# Reading a nanobody interface on RsfS

The surface this nanobody covers on the ribosomal silencing factor RsfS, from Alphaproteobacteria, combines a helix near the start of the chain with a loop near its end. Every structure and outcome here is a computed forecast, with nothing measured at the bench.

Target sequence: MTEQKTSIHTNNDLLKILADVVEILHGKKAQDIKVLDLTKKSAFASYLVIATGASTRQVYALYQYIEKYFKEKSIFPHVEGTSASEWVLLFAEDIVIHLFIPDMREFYELDRIWHKGDNLIEFPTTETV

Starting nanobody: QVQLQESGGGLVQAGGSLRLSCAASGSNFSNSLWGWYRQAPGKQREFVAISTPKIVLIAGSVKGRFTISRDNAKNTVYLQMNSLEPEDTAVYYCNVGDETPNYWGQGTQVTVSA

Backbone model:
């Protein structure tokens, strides 16, 4: 029997962090936000968030907002790719976040690789591009 | 002193509908994260739908079939479940989570017969 007492509290706490990350991305006008549930798969992480910034400048800004959010909760994410900001990765609290400019997102197709079956978490969106 | 009471569960045939309700007392949660979770026998508890004041997340397994809504005046969250399948059989739990503390209901059984 597997116990998860050493993870961050409960799945509910992780989902609160996930919802906050999605809210930040949505509120800061990130495009094409996808959230994938990996909890039933081979798991380097529980949740995968993929979003697009219109430019490297927006990708960098989105990264800063999310890093600030984590640091305010005393969470220190592993971050890669900020110098070019064409593709920025943040990993924290069993959540992996990928921020792409459009060309890099199309080229790597991460959402196609990880979207299997019914693992795409839906969120209602009235966002405009 | 906070209490959550789920209601609306029961036995329903496949293809049917149920509406779950969860009313909170002891505090106002209009600015809080509310959620519905479920646990089937022999499985881990999984999220079904969550609502913040601004955004809703819905699990892919219930996409297009379940909707979550809230009534802040009644301090209540709802789960509308349509096109129910036997795989939806579980105990459904309500949760409301501000920062701290985080509160759970006792659960309501939903059983979907083939």
């Amino acid at each position: 029997m597997t116990e998860q007492k050493t993870s961050i509290h409960t799945n509910n706490d992780l989902l609160k962090i996930l919802a906050d990350v999605v809210e930040i991305l949505h509120g800061k006008k990130a495009q094409d936000i996808k959230v994938l549930d990996l909890t039933k798969k081979s798991a380097f992480a529980s949740y995968l968030v993929i979003a697009t910034g219109a430019s490297t400048r927006q990708v960098y800004a989105l990264y800063q907002y999310i890093e600030k959010y984590f640091k305010e909760k005393s969470i220190f994410p592993h971050v890669e790719g900020t110098s070019a900001s064409e593709w920025v990765l943040l990993f924290a609290e069993d959540i992996v976040i990928h921020l792409f400019i459009p060309d890099m997102r199309e080229f790597y197709e991460l959402d196609r690789i990880w979207h299997k079956g019914d693992n795409l978490i839906e969120f209602p969106t009235t966002e405009t591009v | 002193q906070v209490q959550l009471q789920e209601s609306g569960g029961g036995l329903v045939q496949a293809g049917g509908s149920l509406r779950l309700s969860c009313a909170a007392s002891g505090s106002n949660f209009s600015n809080s994260l509310w959620g519905w979770y479920r646990q089937a026998p022999g499985k881990q508890r999984e999220f079904v739908a969550i609502s913040t004041p601004k955004i809703v997340l819905i699990a892919g397994s219930v996409k297009g079939r379940f909707t979550i809504s809230r009534d802040n005046a009644k301090n209540t969250v709802y789960l509308q479940m349509n096109s129910l399948e036997p795989e939806d059989t579980a105990v459904y739990y309500c949760n409301v989570g501000d920062e701290t503390p985080n509160y759970w209901g006792q659960g309501t059984q939903v059983t979907v017969s083939a």

Residues are numbered sequentially along each chain, without an antibody numbering scheme. Replacements are always in the binder, and each variant is compared with the working design, the best so far.

## 1. K54Y and D98E

What happens with K54Y in CDR2 and D98E in CDR3?

Prediction: The pair is expected to give a much weaker binder. K54 originally rests against target E23, while D98 has no steady partner. Losing a positive charge beside glutamate may hurt, but the variant cannot be placed reliably, and neither replacement is tested alone.

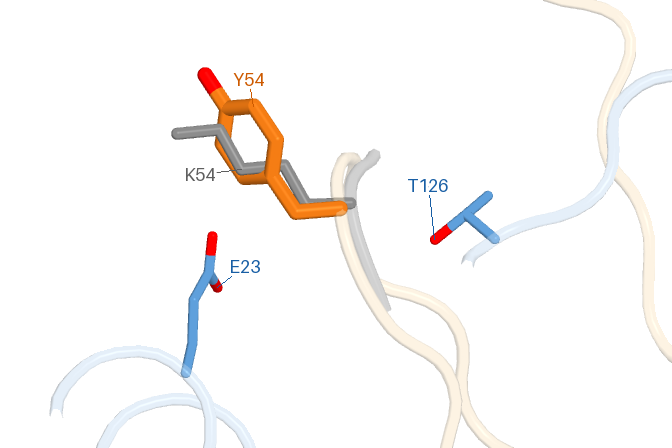
K54Y with target E23 and T126; close-ups show old side chains in gray, new ones in orange and target residues in blue. Throughout, dashed lines are the polar contacts of just the one model drawn; the text follows the consensus of the predictions, so the two can differ.

## 2. E99D

How does shortening a CDR3 acid with E99D affect the starting design?

Prediction: It is predicted to impair binding. E99 has no lasting contact, and D99 only grazes target D13. Repulsion between the acids is possible, but so faint a contact explains little.

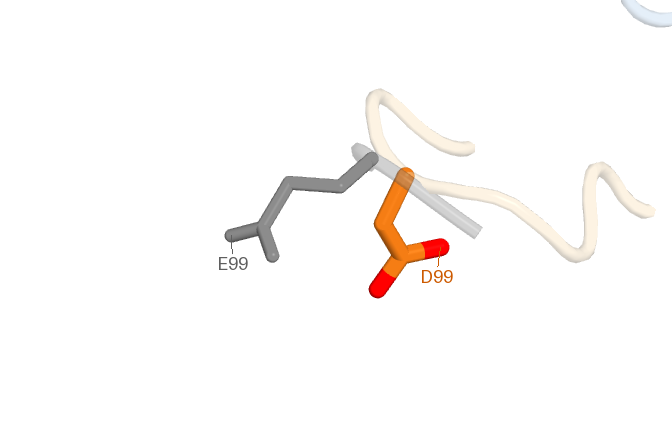
E99D, with the old binder overlaid on the new pose and no target residue near enough to draw.

## 3. G97Q and E99I

What follows from G97Q and E99I in CDR3?

Prediction: They are predicted to destabilize the complex severely. Neither original residue holds the target steadily, and the variant has no dependable pose, so contacts offer no explanation.

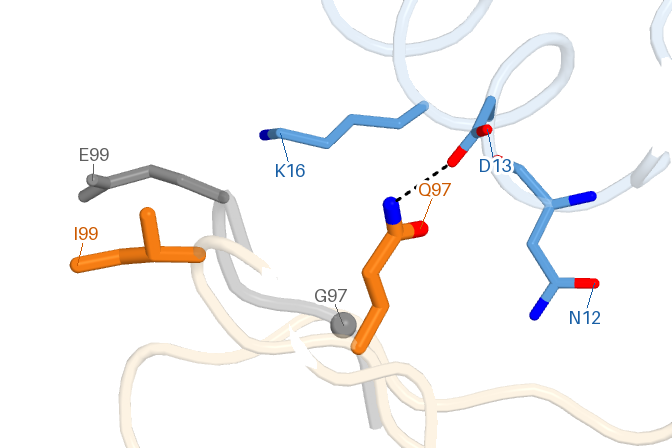
G97Q and E99I with target N12, D13 and K16.

## 4. P101N

What does exchanging CDR3's proline through P101N do?

Prediction: The replacement is predicted to be damaging. Neither residue maintains a target contact. Proline restricts the backbone, so the effect may come through loop shape.

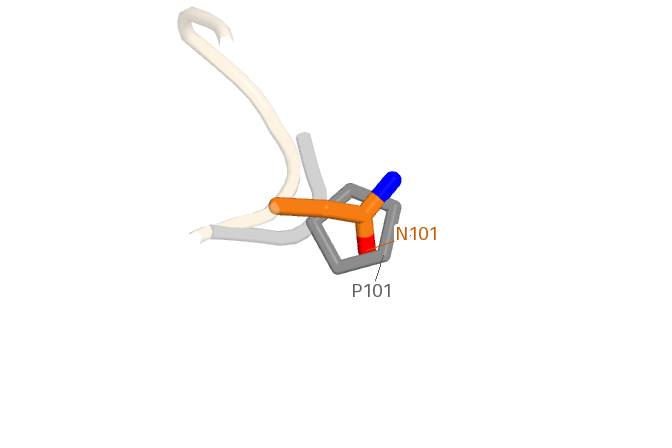
P101N, with no target residue near enough to draw.

## 5. L33V and G97L

How do L33V in CDR1 and G97L in CDR3 fare?

Prediction: Together they are predicted to stabilize the complex, and this becomes the working design. V33 keeps leucine's contact with target K16. Where glycine had no partner, L97 lies against target L15 and K16, and binder I55 also reaches target H26. Added nonpolar packing on the helix plausibly helps, though the credit belongs to the pair.

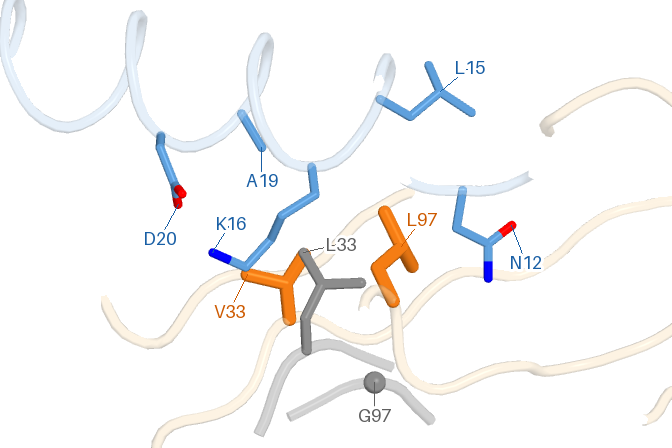
L33V and G97L with target N12, L15, K16, A19 and D20.

## 6. D98T

What is the effect of removing a CDR3 charge with D98T?

Prediction: A weaker binder is expected. In the working design, D98 now packs against target K16 and forms a salt bridge with it. Neutral T98 does neither, which probably costs something with the surrounding loop unchanged.

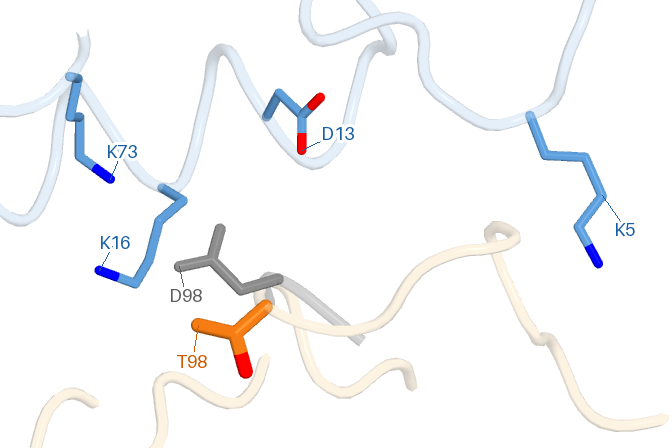
D98T with target K5, D13, K16 and K73.

## 7. D98T, E99D and P101N

What happens when D98T, E99D and P101N are combined in CDR3?

Prediction: The combination is predicted to improve binding, and all three are carried forward. The salt bridge to target K16 disappears, D99 has no steady partner, and N101 brushes target Q4 where proline brushed H9.

The pose also shifts. Binder K54 gains a salt bridge to target E23, and binder I55 gains target A19 while leaving H26. Binder T52 loses its hydrogen bond to target E23, and binder L97 leaves target L15. Each replacement was unfavorable alone, although E99D and P101N were tested on the starting design. Their value therefore seems to depend on context, perhaps through this repositioning.

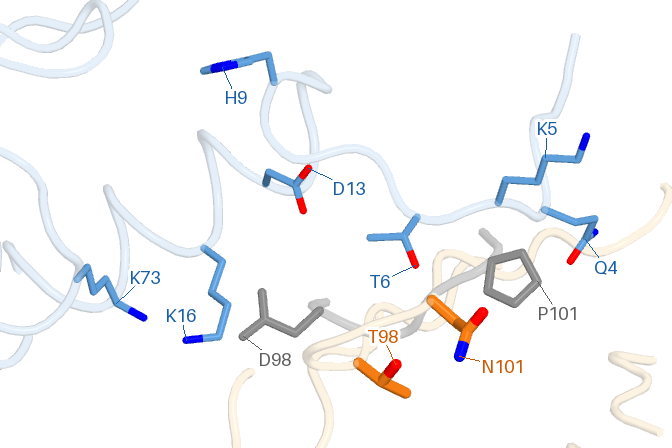
D98T and P101N with nearby target residues, including Q4, H9 and K16.

## 8. I55D and A59K

How does CDR2 respond to the charges of I55D and A59K?

Prediction: These are predicted to be highly damaging, leaving no trustworthy pose. I55 normally sits against target A19, V22 and E23, whereas A59 has no steady contact. Aspartate seems ill suited to a nonpolar patch beside a glutamate, though A59K may contribute.

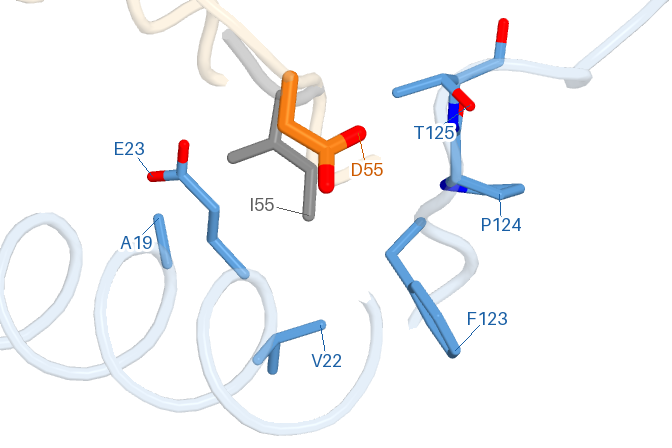
I55D overlaid on the earlier pose, with target residues including A19, V22 and E23.

## 9. I58F

What does an aromatic ring in CDR2, I58F, bring?

Prediction: It is predicted to destabilize the complex. F58 preserves isoleucine's backbone hydrogen bond with target E122 and adds packing on target P124. The contacts do not explain the decline, but they show that extra contact need not help.

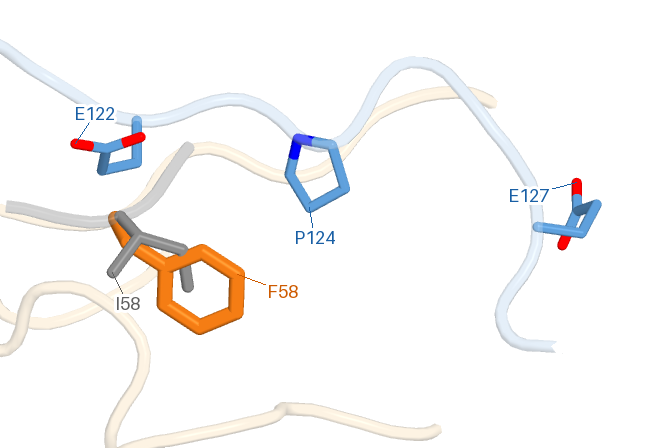
I58F with target E122, P124 and E127.

## 10. Y103L

What comes of trading a CDR3 ring for a branched chain with Y103L?

Prediction: The replacement is predicted to be tolerated, with essentially no change, and is not kept. Neither side chain engages the target steadily, consistent with a position outside the interface.

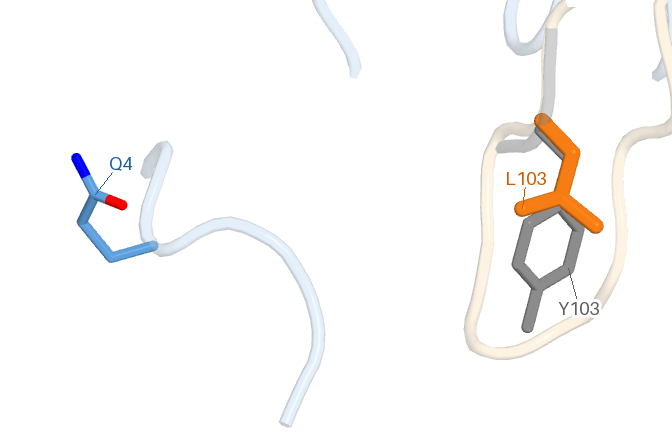
Y103L with target Q4.

## 11. I55V, N95F and Y103F

How does I55V in CDR2 combine with N95F and Y103F in CDR3?

Prediction: The variant is expected to be a weaker binder. F95 merely skims target L15, giving up asparagine's hydrogen bond to target N12. V55 keeps target E23 but trades A19 and V22 for H26 and F123, while position 103 stays unengaged.

As the pose moves, binder V33 and T52 gain contacts on the helix, but the salt bridge from binder K54 to target E23 breaks and binder Y37 and L57 lose some packing. The losses apparently outweigh the gains, with no single replacement to blame.

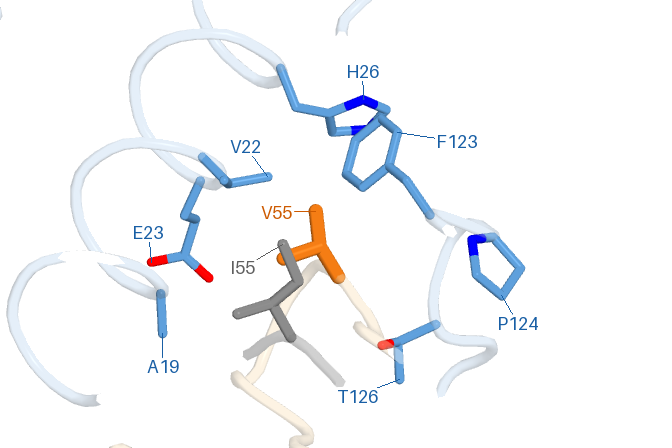
I55V with target residues including A19, V22, E23, H26 and F123.

## 12. L97H, N101G and N102S

What results from L97H, N101G and N102S in CDR3?

Prediction: The set is predicted to impair binding. L97 currently contacts target N12, D13 and K16; histidine drops D13 but hydrogen-bonds to N12. S102 retains asparagine's bond to target N12, and G101 loses a fleeting touch on target Q4. Elsewhere, hydrogen bonds from binder T52 and K54 replace the salt bridge to target E23, and binder I55 moves from target A19 to H26. The new polar contacts may not repay what is lost.

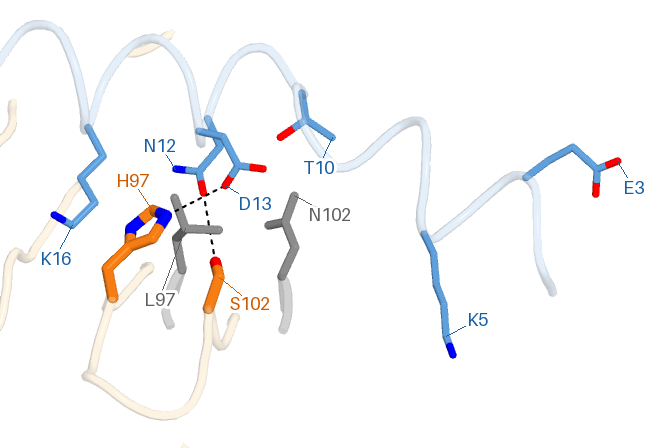
L97H and N102S with target residues including N12, D13 and K16.

## 13. N101G and N102T

What if CDR3 instead receives N101G and N102T?

Prediction: A far weaker binder is expected. G101 again lacks a partner, and T102 only brushes target T6, N12 and D13, without the hydrogen bond to N12. The previous variant kept that bond and suffered less, suggesting it matters, although the two also differ at binder position 97.

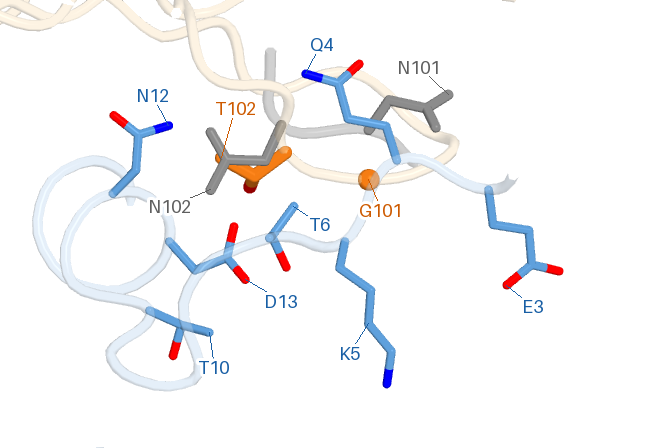
N102T and N101G with target residues including T6, N12 and D13.

## 14. N95I

How does N95I, at the base of CDR3, fare alone?

Prediction: It is predicted to destabilize the complex greatly. Isoleucine cannot supply asparagine's hydrogen bond to target N12 and finds no other partner. The pose shifts, again exchanging the salt bridge to target E23 for hydrogen bonds and moving binder I55 from target A19 to H26. Together with the N95F variant, this suggests a polar anchor is needed here.

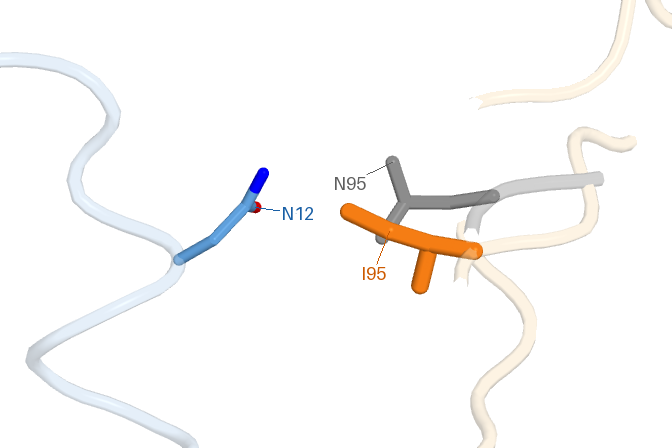
N95I with target N12.

## 15. I50Y

What happens when I50Y enlarges a CDR2 side chain?

Prediction: Binding is predicted to be badly impaired, and no convincing pose emerges. I50 nestles against target L15, where a bulky ring with a polar tip probably does not fit.

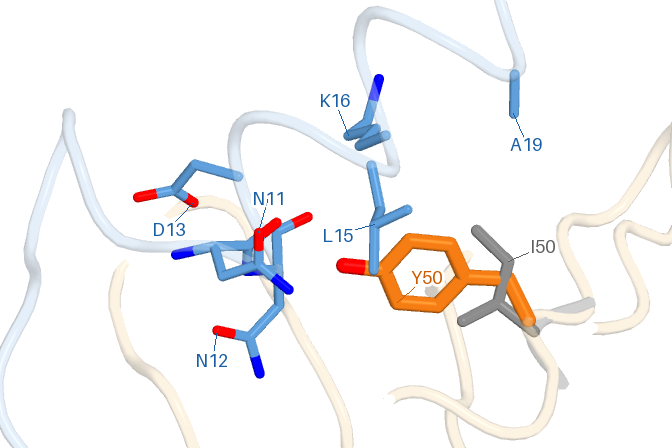
I50Y overlaid on the earlier pose, with target residues including N12, L15 and A19.

## 16. I55V, V56A and L57Y

What do the consecutive CDR2 replacements I55V, V56A and L57Y produce?

Prediction: They are predicted to be very damaging, with the binder's placement left uncertain. Beforehand, I55 covers target A19, V22 and E23, V56 grazes target E122 to P124, and L57 meets target L18, A19 and I121. Tyrosine may crowd that nonpolar site between helix and loop, but its effect is not isolated.

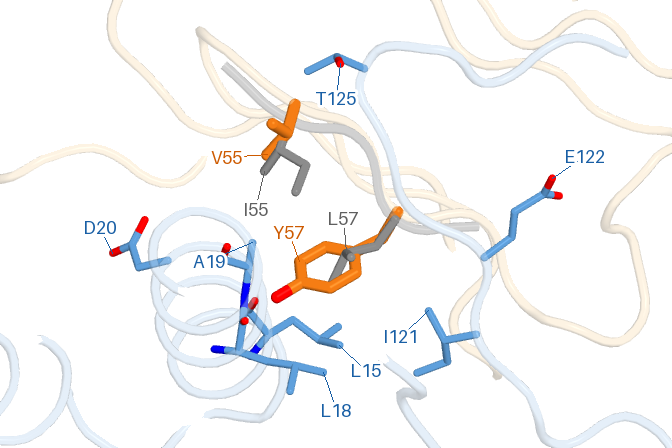
L57Y and I55V overlaid on the earlier pose, with target residues including L18, A19 and I121.

## 17. V56G

What follows when V56G removes a CDR2 side chain?

Prediction: The replacement is predicted to be advantageous and joins the working design. Valine only skims the target loop, whereas G56 makes a backbone-to-backbone hydrogen bond with target P124. Binder T52 and K54 also gain hydrogen bonds to target T126. Glycine's small size and flexibility likely let the two backbones draw together.

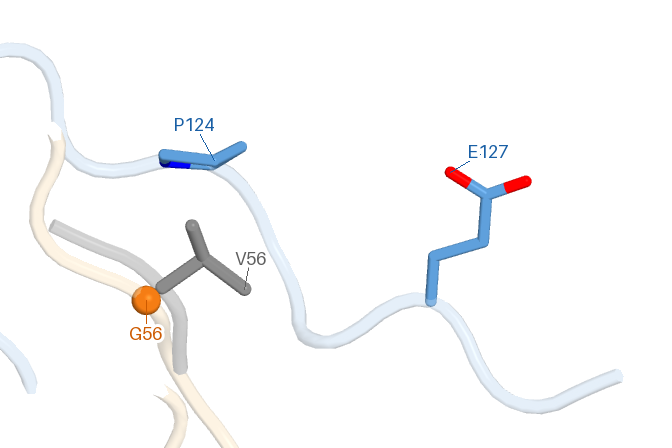
V56G with target P124 and E127.

## 18. S32A, V33E and G56E

How do S32A and V33E in CDR1 work alongside G56E in CDR2?

Prediction: A much weaker binder is expected, with no reliable pose. S32 has no steady contact, V33 rests on target K16, and G56 bonds to target P124. Glutamate at binder position 56 could obstruct the backbone pairing, though the other replacements may share responsibility.

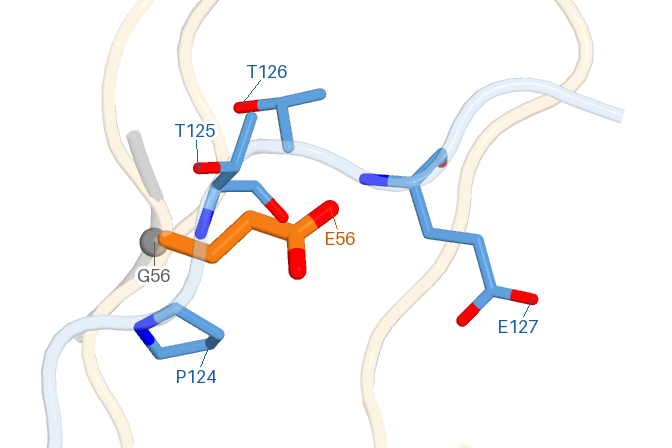
G56E overlaid on the earlier pose, with target P124, T125, T126 and E127.

## What this target wants

The best design is variant 17, carrying L33V, V56G, G97L, D98T, E99D and P101N. It is expected to be a much stronger binder than the start, and its interface is modelled with confidence.

Final nanobody: QVQLQESGGGLVQAGGSLRLSCAASGSNFSNSVWGWYRQAPGKQREFVAISTPKIGLIAGSVKGRFTISRDNAKNTVYLQMNSLEPEDTAVYYCNVLTDTNNYWGQGTQVTVSA

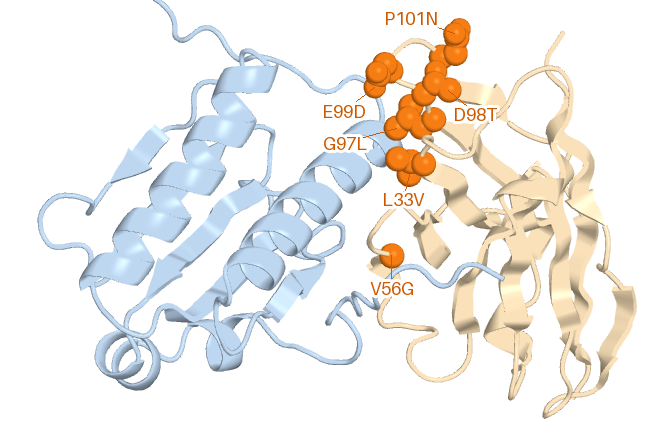
The final complex, with the target pale blue, the binder pale orange and side chains that differ from the start as orange spheres.

On the target helix, the predictions favor aliphatic packing: binder I50, I55 and L57 cover target L15, L18, A19 and V22, while binder V33 and L97 rest on target K16. Framework Y37 and F47 add aromatic cover over target L15. Polar partners complete the site, with binder N95 and N102 hydrogen-bonding to target N12, binder K54 pairing with target E23, and binder E46 with target K40.

Along the target's terminal loop, they favor backbone pairing, helped by glycine at binder position 56. Binder I58, G56 and K54 bond to target E122, P124 and T126 respectively, and framework R70 extends the pairing to target E127 and V129.

The predictions argue against larger rings at binder positions 50 and 58 and nonpolar residues at 95. More tentatively, because they come from combined replacements, they disfavor tyrosine at 54 or 57, acids at 55 or 56, and threonine at 102. Position 103 accepts leucine, while positions 98, 99 and 101 are best judged together.